# Designing a minibinder against a PadR domain protein

The target is the transcription regulator PadR N-terminal domain-containing protein from Phytohabitans suffuscus.

Target sequence: MPHNPGRLVLTLTMAKVLRPFLEEPCAPRYGAELIKKTGIPSGTMYPLLKQLRRAGYVESWKEDVDASDAKRPVRTMYLITALGRREAHQQLTELFAQILPRPNPPTVTDPGGILGGA

Starting binder: SEDEETFERIIRLLRRIEKRGKDEEDEKEIIDLLKKMSPEQFKRLLRRVEEGAESEKTFIEFKFRLLELAARAQ

Predicted structure:
């Protein structure tokens, strides 16, 4: 059987990082743009992008600074991969199963649930 | 069915938020409905949203809005 130990399980915050890419899968984005669009601060965003890149869900490259551009740092561009897009769609459905409350045994119909003070 | 009426109500509210922007009353109503859903009902809601979405972008927007509201329902 094939072994796939490197699957990254997405948290809600990771899914939020991927949302701009799911909306426009062919549009590369840079970190500050993602921070602005998502509201996720840089101290959280860049570790998340690193995790997503290591899992193969996004790819990255340095901006091609061909001209003597304005004196600014070279940006890292990010783009969702085919694997990342597929996993995000599948895992968004699974995230709901983790968030919604699990049904508990009915305590209201159980005489023990009426004991109240005890 | 009652499930389908609930799904239609949620989808109508999502379209209203998309058209008019965020509204605390609309979001609260969706949250209240989501609190009563089982995971199976939610999977059916997502399928209904996917089938009715005009574009993939709209489907993604509705999916994420439902995710965020479901998280707030906890």
């Amino acid at each position: 059987m094939p072994h796939n130990p490197g699957r990254l399980v997405l948290t809600l915050t990771m899914a939020k990082v991927l949302r701009p890419f799911l909306e426009e899968p062919c549009a590369p984005r840079y970190g500050a743009e993602l921070i602005k669009k998502t509201g996720i601060p840089s101290g959280t965003m860049y570790p998340l992008l690193k995790q997503l890149r290591r899992a193969g869900y996004v790819e990255s490259w340095k901006e091609d600074v061909d001209a003597s551009d304005a004196k600014r740092p070279v940006r890292t561009m990010y783009l969702i991969t085919a694997l990342g897009r597929r996993e995000a769609h599948q895992q968004l459905t699974e995230l709901f199963a983790q968030i919604l409350p699990r049904p508990n045994p009915p305590t209201v119909t159980d005489p023990g649930g009426i004991l109240g003070g005890a | 069915s009652e499930d389908e009426e609930t799904f239609e109500r949620i989808i109508r509210l999502l379209r209203r938020i998309e058209k008019r922007g965020k509204d605390e009353e609309d979001e609260k109503e969706i949250i209240d409905l989501l609190k009563k859903m089982s995971p199976e009902q939610f999977k059916r809601l997502l399928r209904r949203v996917e089938e009715g979405a005009e574009s993939e972008k709209t489907f993604i927007e509705f999916k994420f809005r439902l995710l965020e509201l479901a998280a707030r329902a906890q």

However plausible they look, the structures and binding effects described here are computed predictions, not measurements.

## 1. What does Phe64Val do to the starting binder?

Predicted affinity falls sharply. Phe64, on the binder's fourth helix, lies against the target's Ala15, Lys16, Arg19, Leu22 and Leu92. With valine, the binder has no reliable placement on the target. Valine is hydrophobic too, but probably too short to span this patch. The starting design remains the parent, the best so far on which each variant is built.

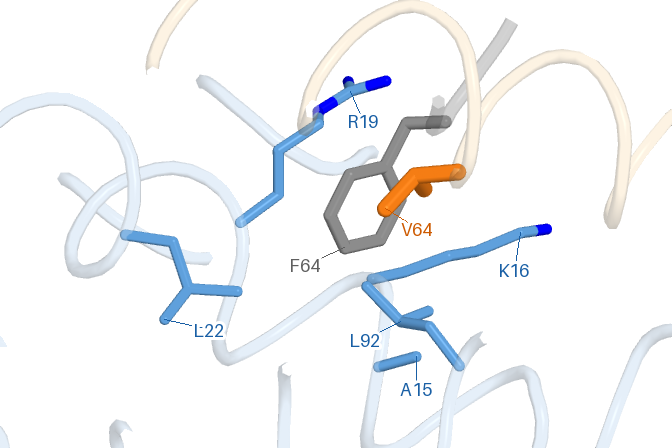
Phe64Val beside the target's Ala15, Lys16, Arg19, Leu22 and Leu92, with the old side chain gray, the new one orange and target residues blue. In every panel, a dashed line is a polar contact in that particular model; only those that persist from model to model count as bonds in the text.

## 2. How does Phe64Glu fare at the same spot?

It ranks far worse, and its position on the target is uncertain. Glutamate could in principle pair with the target's Lys16 or Arg19, but it also puts a charge beside Leu22 and Leu92. The ring seems to matter more than any charge pairing, so Phe64 stays.

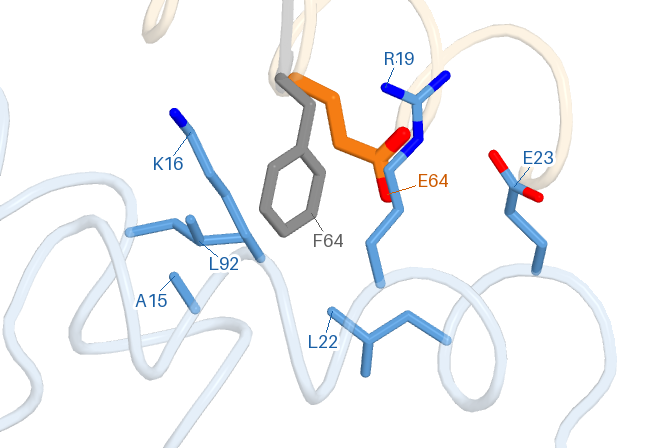
Phe64Glu, laid onto the parent's pose, with the target's Ala15, Lys16, Arg19, Leu22, Glu23 and Leu92.

## 3. What happens with Gln74Asn at the binder's tail?

The predicted effect is neutral. Gln74 hydrogen-bonds to the backbone of the target's Ile99 and rests on Ile99 and Pro101, while the shorter asparagine only grazes Ile99. These terminal contacts apparently contribute little. The parent is unchanged.

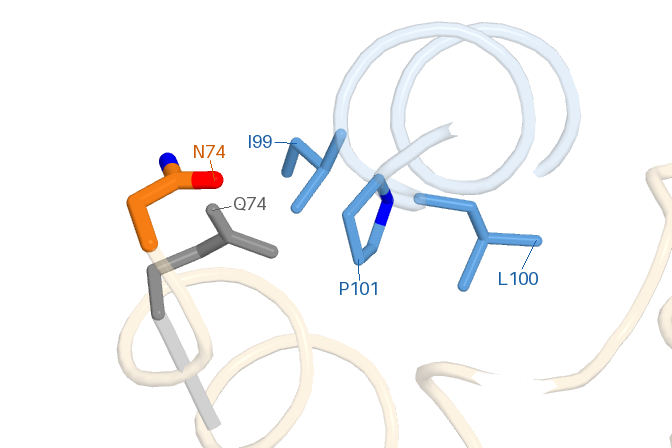
Gln74Asn near the target's Ile99, Leu100 and Pro101.

## 4. What comes of Ser38Arg/Glu68Arg?

The modelled interaction gets weaker, and no dependable bound arrangement emerges. In the parent, loop residue Ser38 brushes the target's Leu100, and Glu68 lies against the target's Lys16. Arginine at 68 may be repelled by Lys16 and nearby Arg19, though neither swap is tested alone. Both are dropped.

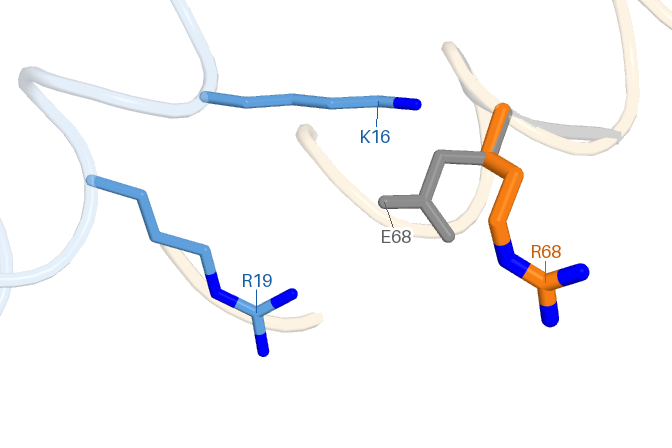
Glu68Arg, laid onto the parent's pose, with the target's Lys16 and Arg19.

## 5. Where does Phe64Asn/Leu67Tyr rank?

It ranks far below the parent, with no trustworthy placement. The binder's Leu67 normally nestles among the target's Leu12, Leu92, Leu95 and Phe96, where tyrosine adds bulk and a hydroxyl. Losing the Phe64 ring could explain the result by itself, so this discarded variant says little about tyrosine.

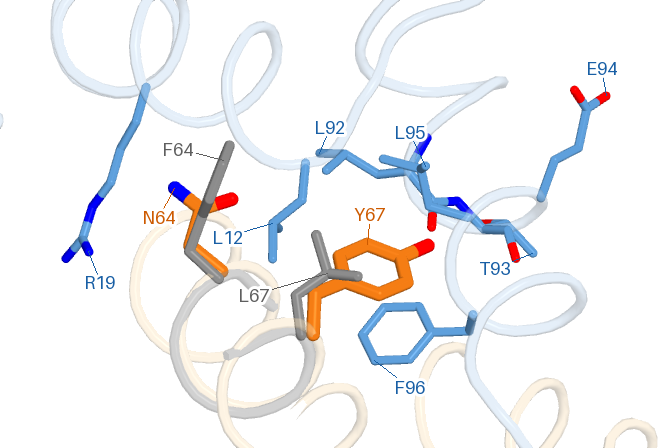
Phe64Asn/Leu67Tyr, laid onto the parent's pose, with the target's Leu12, Arg19, Leu92, Leu95 and Phe96.

## 6. What is the effect of Met37Phe?

Predicted affinity holds steady. Met37, in a binder loop, skims the target's Leu100, and phenylalanine skims Pro101 instead. The ring finds little to cover at this edge, and the swap is not kept.

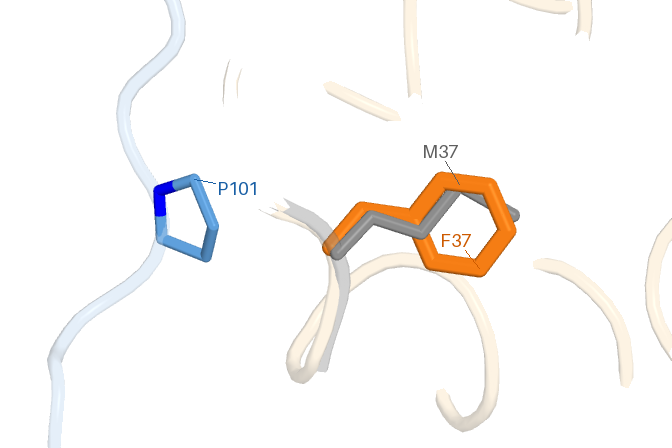
Met37Phe near the target's Pro101, with the old binder laid onto the new pose.

## 7. How does the binder respond to Phe42Leu/Phe64Trp?

The predicted effect is negative, and the binding geometry becomes doubtful. Phe42, on the binder's third helix, covers the target's Phe96 and Leu100, and leucine offers less surface. Tryptophan keeps position 64 aromatic but may fit its patch poorly. Either swap could be responsible, and the parent stands.

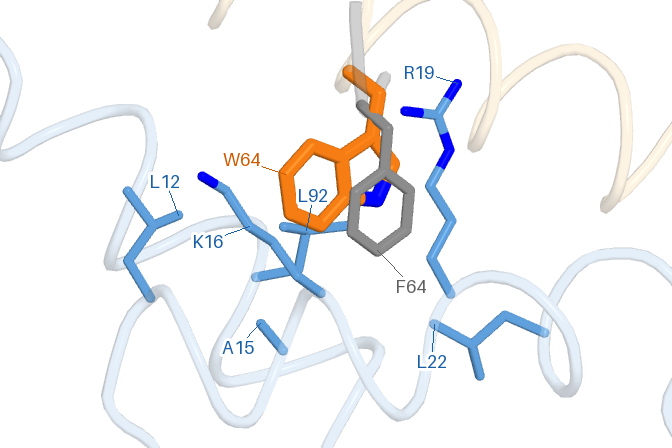
Phe64Trp with the target's Leu12, Ala15, Lys16, Arg19, Leu22 and Leu92.

## 8. What does Leu46Met/Lys63Met bring?

The modelled interaction gets stronger. On the binder's third helix, Met46 meets the target's Phe96 as leucine did. On the fourth, Met63 keeps lysine's contact with the target's Leu92 but gives up its hydrogen bond to the His89 backbone. The salt bridge from binder Glu56 to target Arg85 also disappears.

Flexible, uncharged methionines may suit this hydrophobic surface well enough to outweigh those losses, though the credit cannot be divided between them. This variant becomes the parent.

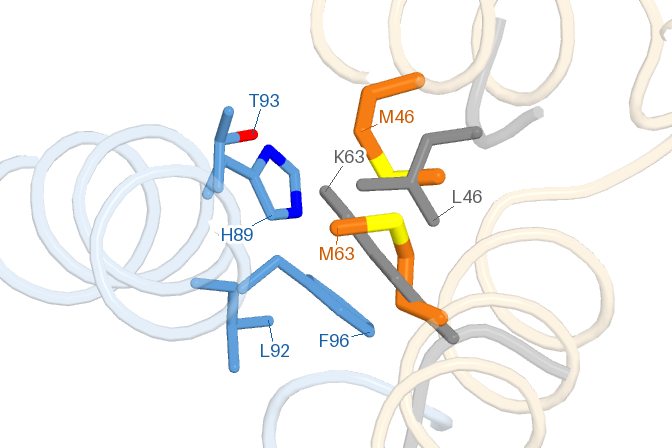
Leu46Met/Lys63Met with the target's His89, Leu92, Thr93 and Phe96.

## 9. What follows from Phe64Ile/Ala70Val?

Predicted affinity falls steeply, and the binder has no convincing position. Isoleucine, like valine earlier, lacks the broad ring that reaches from the target's Ala15 to Leu92. The binder's Ala70 sits against the target's Phe96, where valine might be crowded, but that swap is not isolated. Neither carries forward.

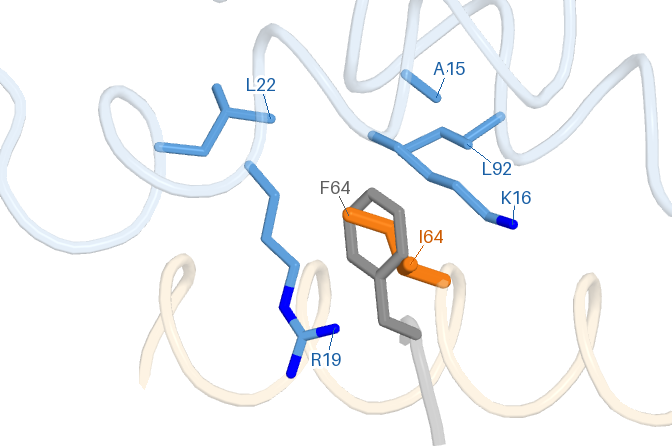
Phe64Ile with the target's Ala15, Lys16, Arg19, Leu22 and Leu92.

## 10. How does Glu56Gln/Ile60Val compare with the parent?

The two rank about level. The binder's Glu56, here only loosely near the target's Leu22, Arg85 and His89, gives way to a glutamine that hydrogen-bonds to the Leu22 backbone. Val60 rests on the target's Leu22 and Glu23 just as isoleucine does. This end of the fourth helix seems tolerant of conservative swaps, and the parent stays.

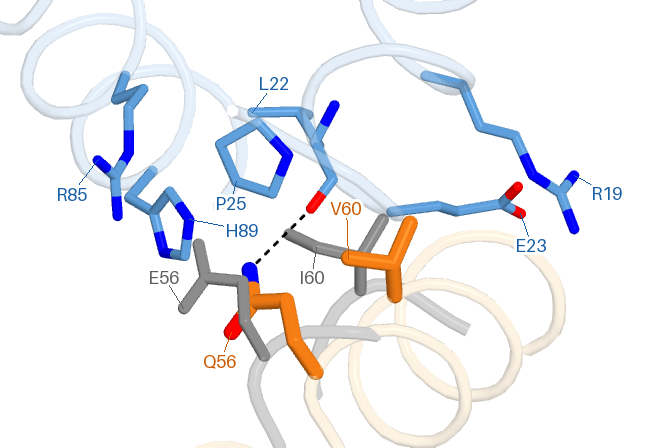
Glu56Gln/Ile60Val with the target's Leu22, Glu23, Arg85 and His89.

## 11. What does Phe42Lys do on the third helix?

Predicted affinity rises sharply. Phenylalanine lies on the target's Phe96 and Leu100, whereas lysine lies on Phe96 and Ala97 and hydrogen-bonds to the Ala97 backbone. The binder's Pro39 now reaches the target's Ala97 too, and its Lys43 meets Thr93 and Ala97, while Phe64 loses touch with the target's Lys16.

Lysine has a hydrocarbon stem for packing and an amine that suits exposed carbonyls at the end of a target helix. Its slimmer shape may also let the binder's third helix settle closer. This is the new parent.

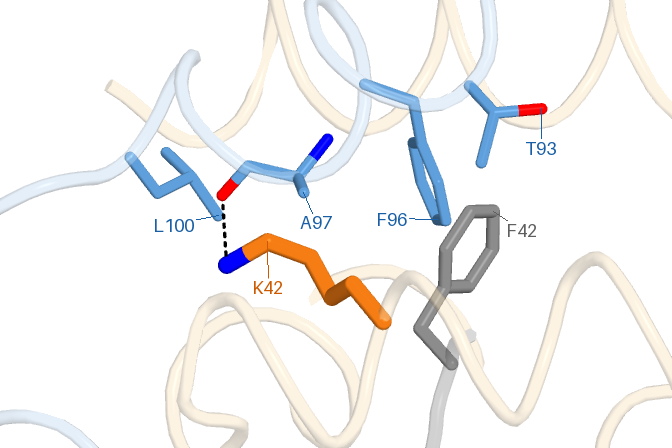
Phe42Lys with the target's Thr93, Phe96, Ala97 and Leu100.

## 12. What is the result of Leu34Phe/Glu50Leu?

The variant ranks worse. On the binder's second helix, Leu34 touches the target's Phe96 and Leu100, while phenylalanine keeps only Phe96. Glu50 hydrogen-bonds to and rests against the target's His89, but leucine makes no lasting contact. The binder's Lys35 gains the target's Pro101, and Lys42 shifts its backbone bond from Ala97 to Ile99.

Losing the His89 bond is a plausible cause, though the change at 34 may share the blame. Both swaps are set aside.

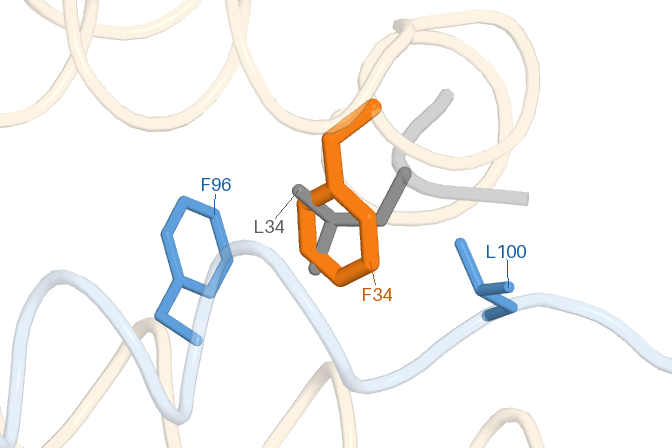
Leu34Phe with the target's Phe96 and Leu100.

## 13. What does Pro39Leu make of the interface?

The modelled interaction is essentially unchanged. At the start of the binder's third helix, either residue rests on the target's Ala97. The larger leucine finds no new partner, so Pro39 remains.

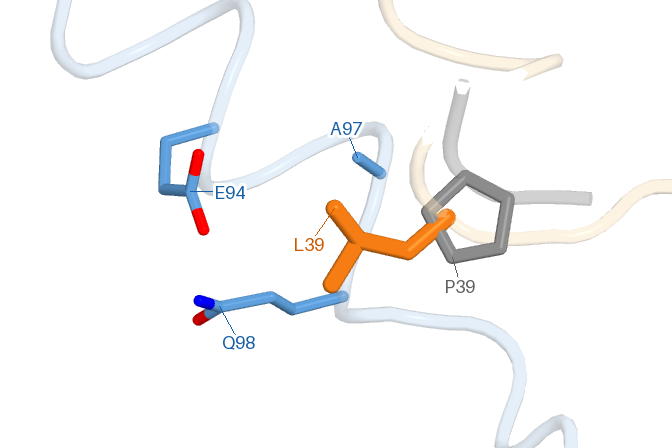
Pro39Leu near the target's Glu94, Ala97 and Gln98.

## 14. How does Glu61Gln/Ala71Leu turn out?

The predicted effect is positive. Near the end of the binder's fourth helix, Ala71 hardly reaches the target's Ile99, whereas leucine packs against both Ile99 and Leu12. Position 61 stays marginal, with glutamate grazing the target's Arg19 and glutamine grazing Arg19 and Glu23. The binder's Lys43 loses its contact with the target's Thr93.

Added hydrophobic packing at 71 is the likelier explanation, but the swaps are only tested together. Both enter the parent.

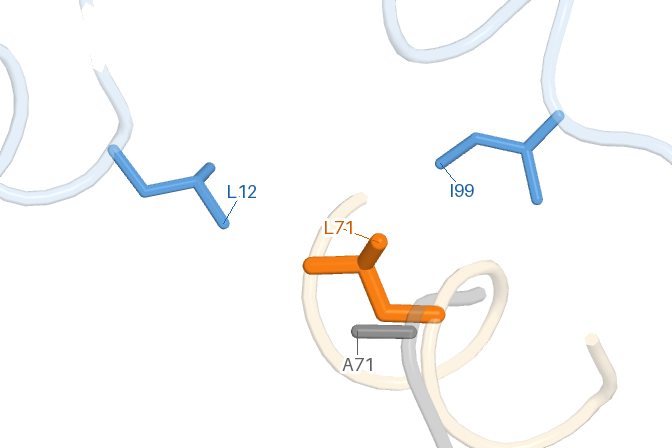
Ala71Leu with the target's Leu12 and Ile99.

## 15. Where does Val49Ala/Leu67Ile leave the design?

Predicted affinity hardly moves. Neither valine nor alanine at binder position 49 holds a contact with the target. Leu67 meets the target's Leu95 and Phe96, and isoleucine meets Leu92 and Phe96, apparently an even exchange between similar side chains. The parent is retained.

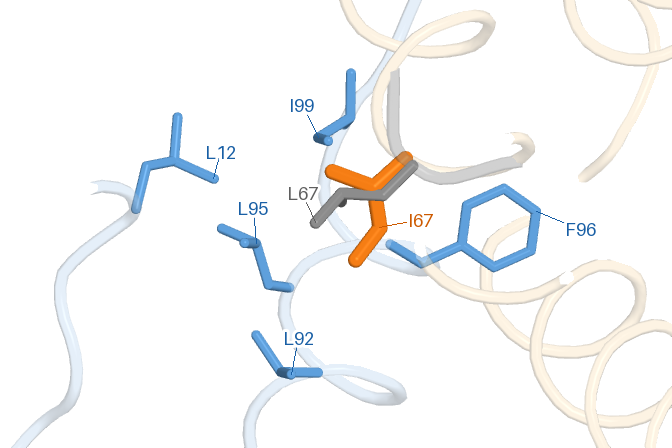
Leu67Ile among the target's Leu12, Leu92, Leu95, Phe96 and Ile99.

## 16. What happens with Lys43Asn/Glu56Gln?

The variant ranks about the same. In this parent, Lys43 forms a salt bridge with the target's Glu94 and leans on Ala97, while Glu56 again pairs with the target's Arg85. Both bridges go: Asn43 only brushes Thr93 and Ala97, and Gln56 bonds to the Leu22 backbone. The binder's Glu50 gains packing on the target's His89.

The bridges may be worth little, or the new contacts may offset them. Neither swap is adopted.

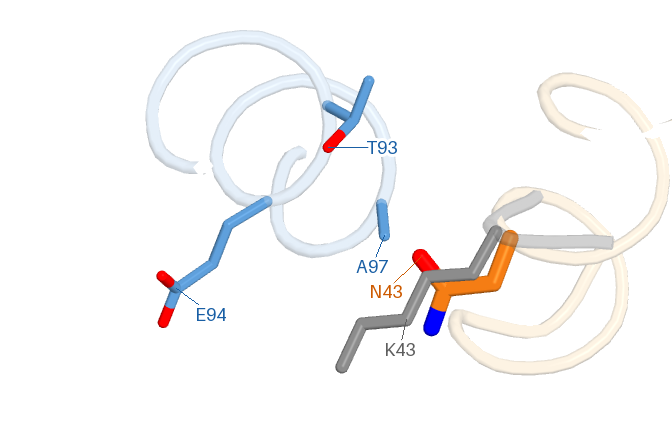
Lys43Asn with the target's Thr93, Glu94 and Ala97.

## 17. What is the effect of Lys42Tyr/Met46Trp?

The modelled interaction gets much weaker. Lys42 rests on the target's Phe96 and Ala97 and, in this parent, bonds to the Ile99 backbone. Tyrosine loses that bond and lies on Phe96 and Leu100, as the original phenylalanine did. Trp46 keeps methionine's contacts with the target's Thr93 and Phe96, adding Leu92 and a hydrogen bond to Thr93.

Elsewhere, the binder's Leu34, Pro39 and Lys43 lose their holds on the target's Phe96, Ala97 and Glu94, respectively. The bulky rings may prop the third helix away, reversing what Phe42Lys achieved, though their separate effects are unknown. The parent stays.

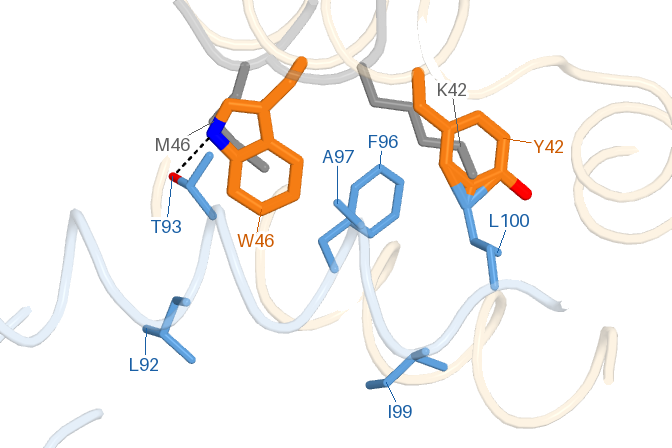
Lys42Tyr/Met46Trp with the target's Leu92, Thr93, Phe96, Ala97, Ile99 and Leu100.

## 18. How does Lys57Tyr fare?

The predicted effect is neutral. On the binder's fourth helix, both residues lie against the target's Glu23, but tyrosine lacks lysine's salt bridge to Glu24. The binder's Gln61 gains hydrogen bonds to the target's Arg19 and Glu23, and the Gln74 backbone gains one to Arg102. These changes may cancel out, and Lys57 is kept.

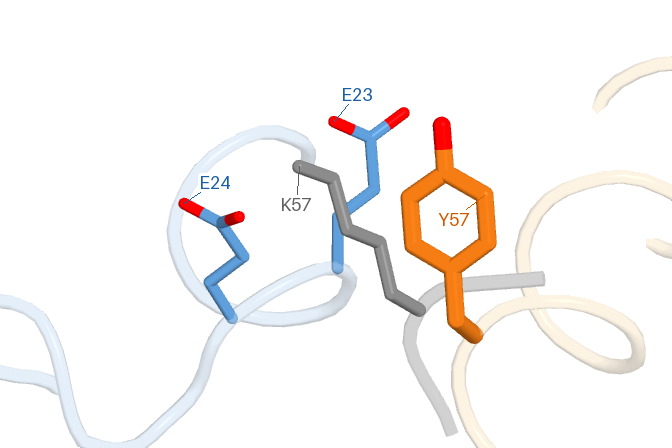
Lys57Tyr with the target's Glu23 and Glu24.

## What the target wants from a binder

The best design is variant 14, which carries Phe42Lys/Leu46Met/Glu61Gln/Lys63Met/Ala71Leu. It ranks far better than the start, and its interface is modelled with confidence.

Final binder: SEDEETFERIIRLLRRIEKRGKDEEDEKEIIDLLKKMSPEQKKRLMRRVEEGAESEKTFIQFMFRLLELALRAQ

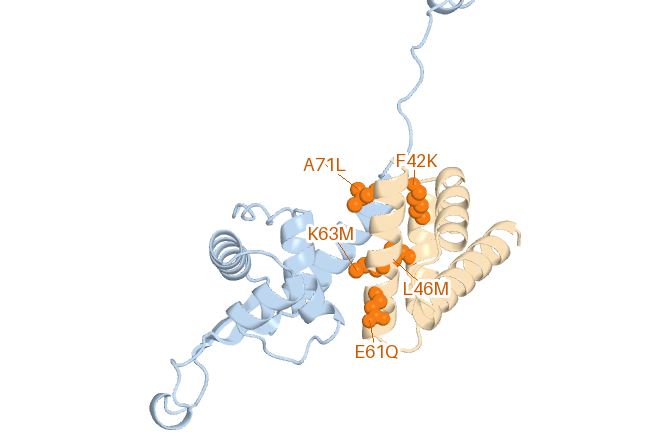
The whole final complex, with the target pale blue, the binder pale orange and side chains that differ from the start as orange spheres.

The predictions favor a hydrophobic core anchored by the binder's Phe64, which covers the target's Ala15, Arg19, Leu22 and Leu92. Every variant that replaces it ranks worse. Around it they favor nonpolar side chains: methionines at 46 and 63 against the target's Phe96 and Leu92, leucine or isoleucine at 67, and leucine at 71 against Leu12 and Ile99. The evidence for these comes from paired swaps.

The clearest single gain is lysine at binder position 42, which packs on the target's Phe96 while bonding to nearby backbone. Binder positions 37, 39, 43, 56, 57, 60 and 74 tolerate the swaps tried, and the salt bridges at the rim appear replaceable.

The main things to avoid are losing Phe64 and putting an aromatic ring at 42. With less certainty, the predictions also disfavor tryptophan at 46, arginine at 68 near the target's Lys16 and Arg19, and Leu34Phe/Glu50Leu, which gives up the hydrogen bond to the target's His89.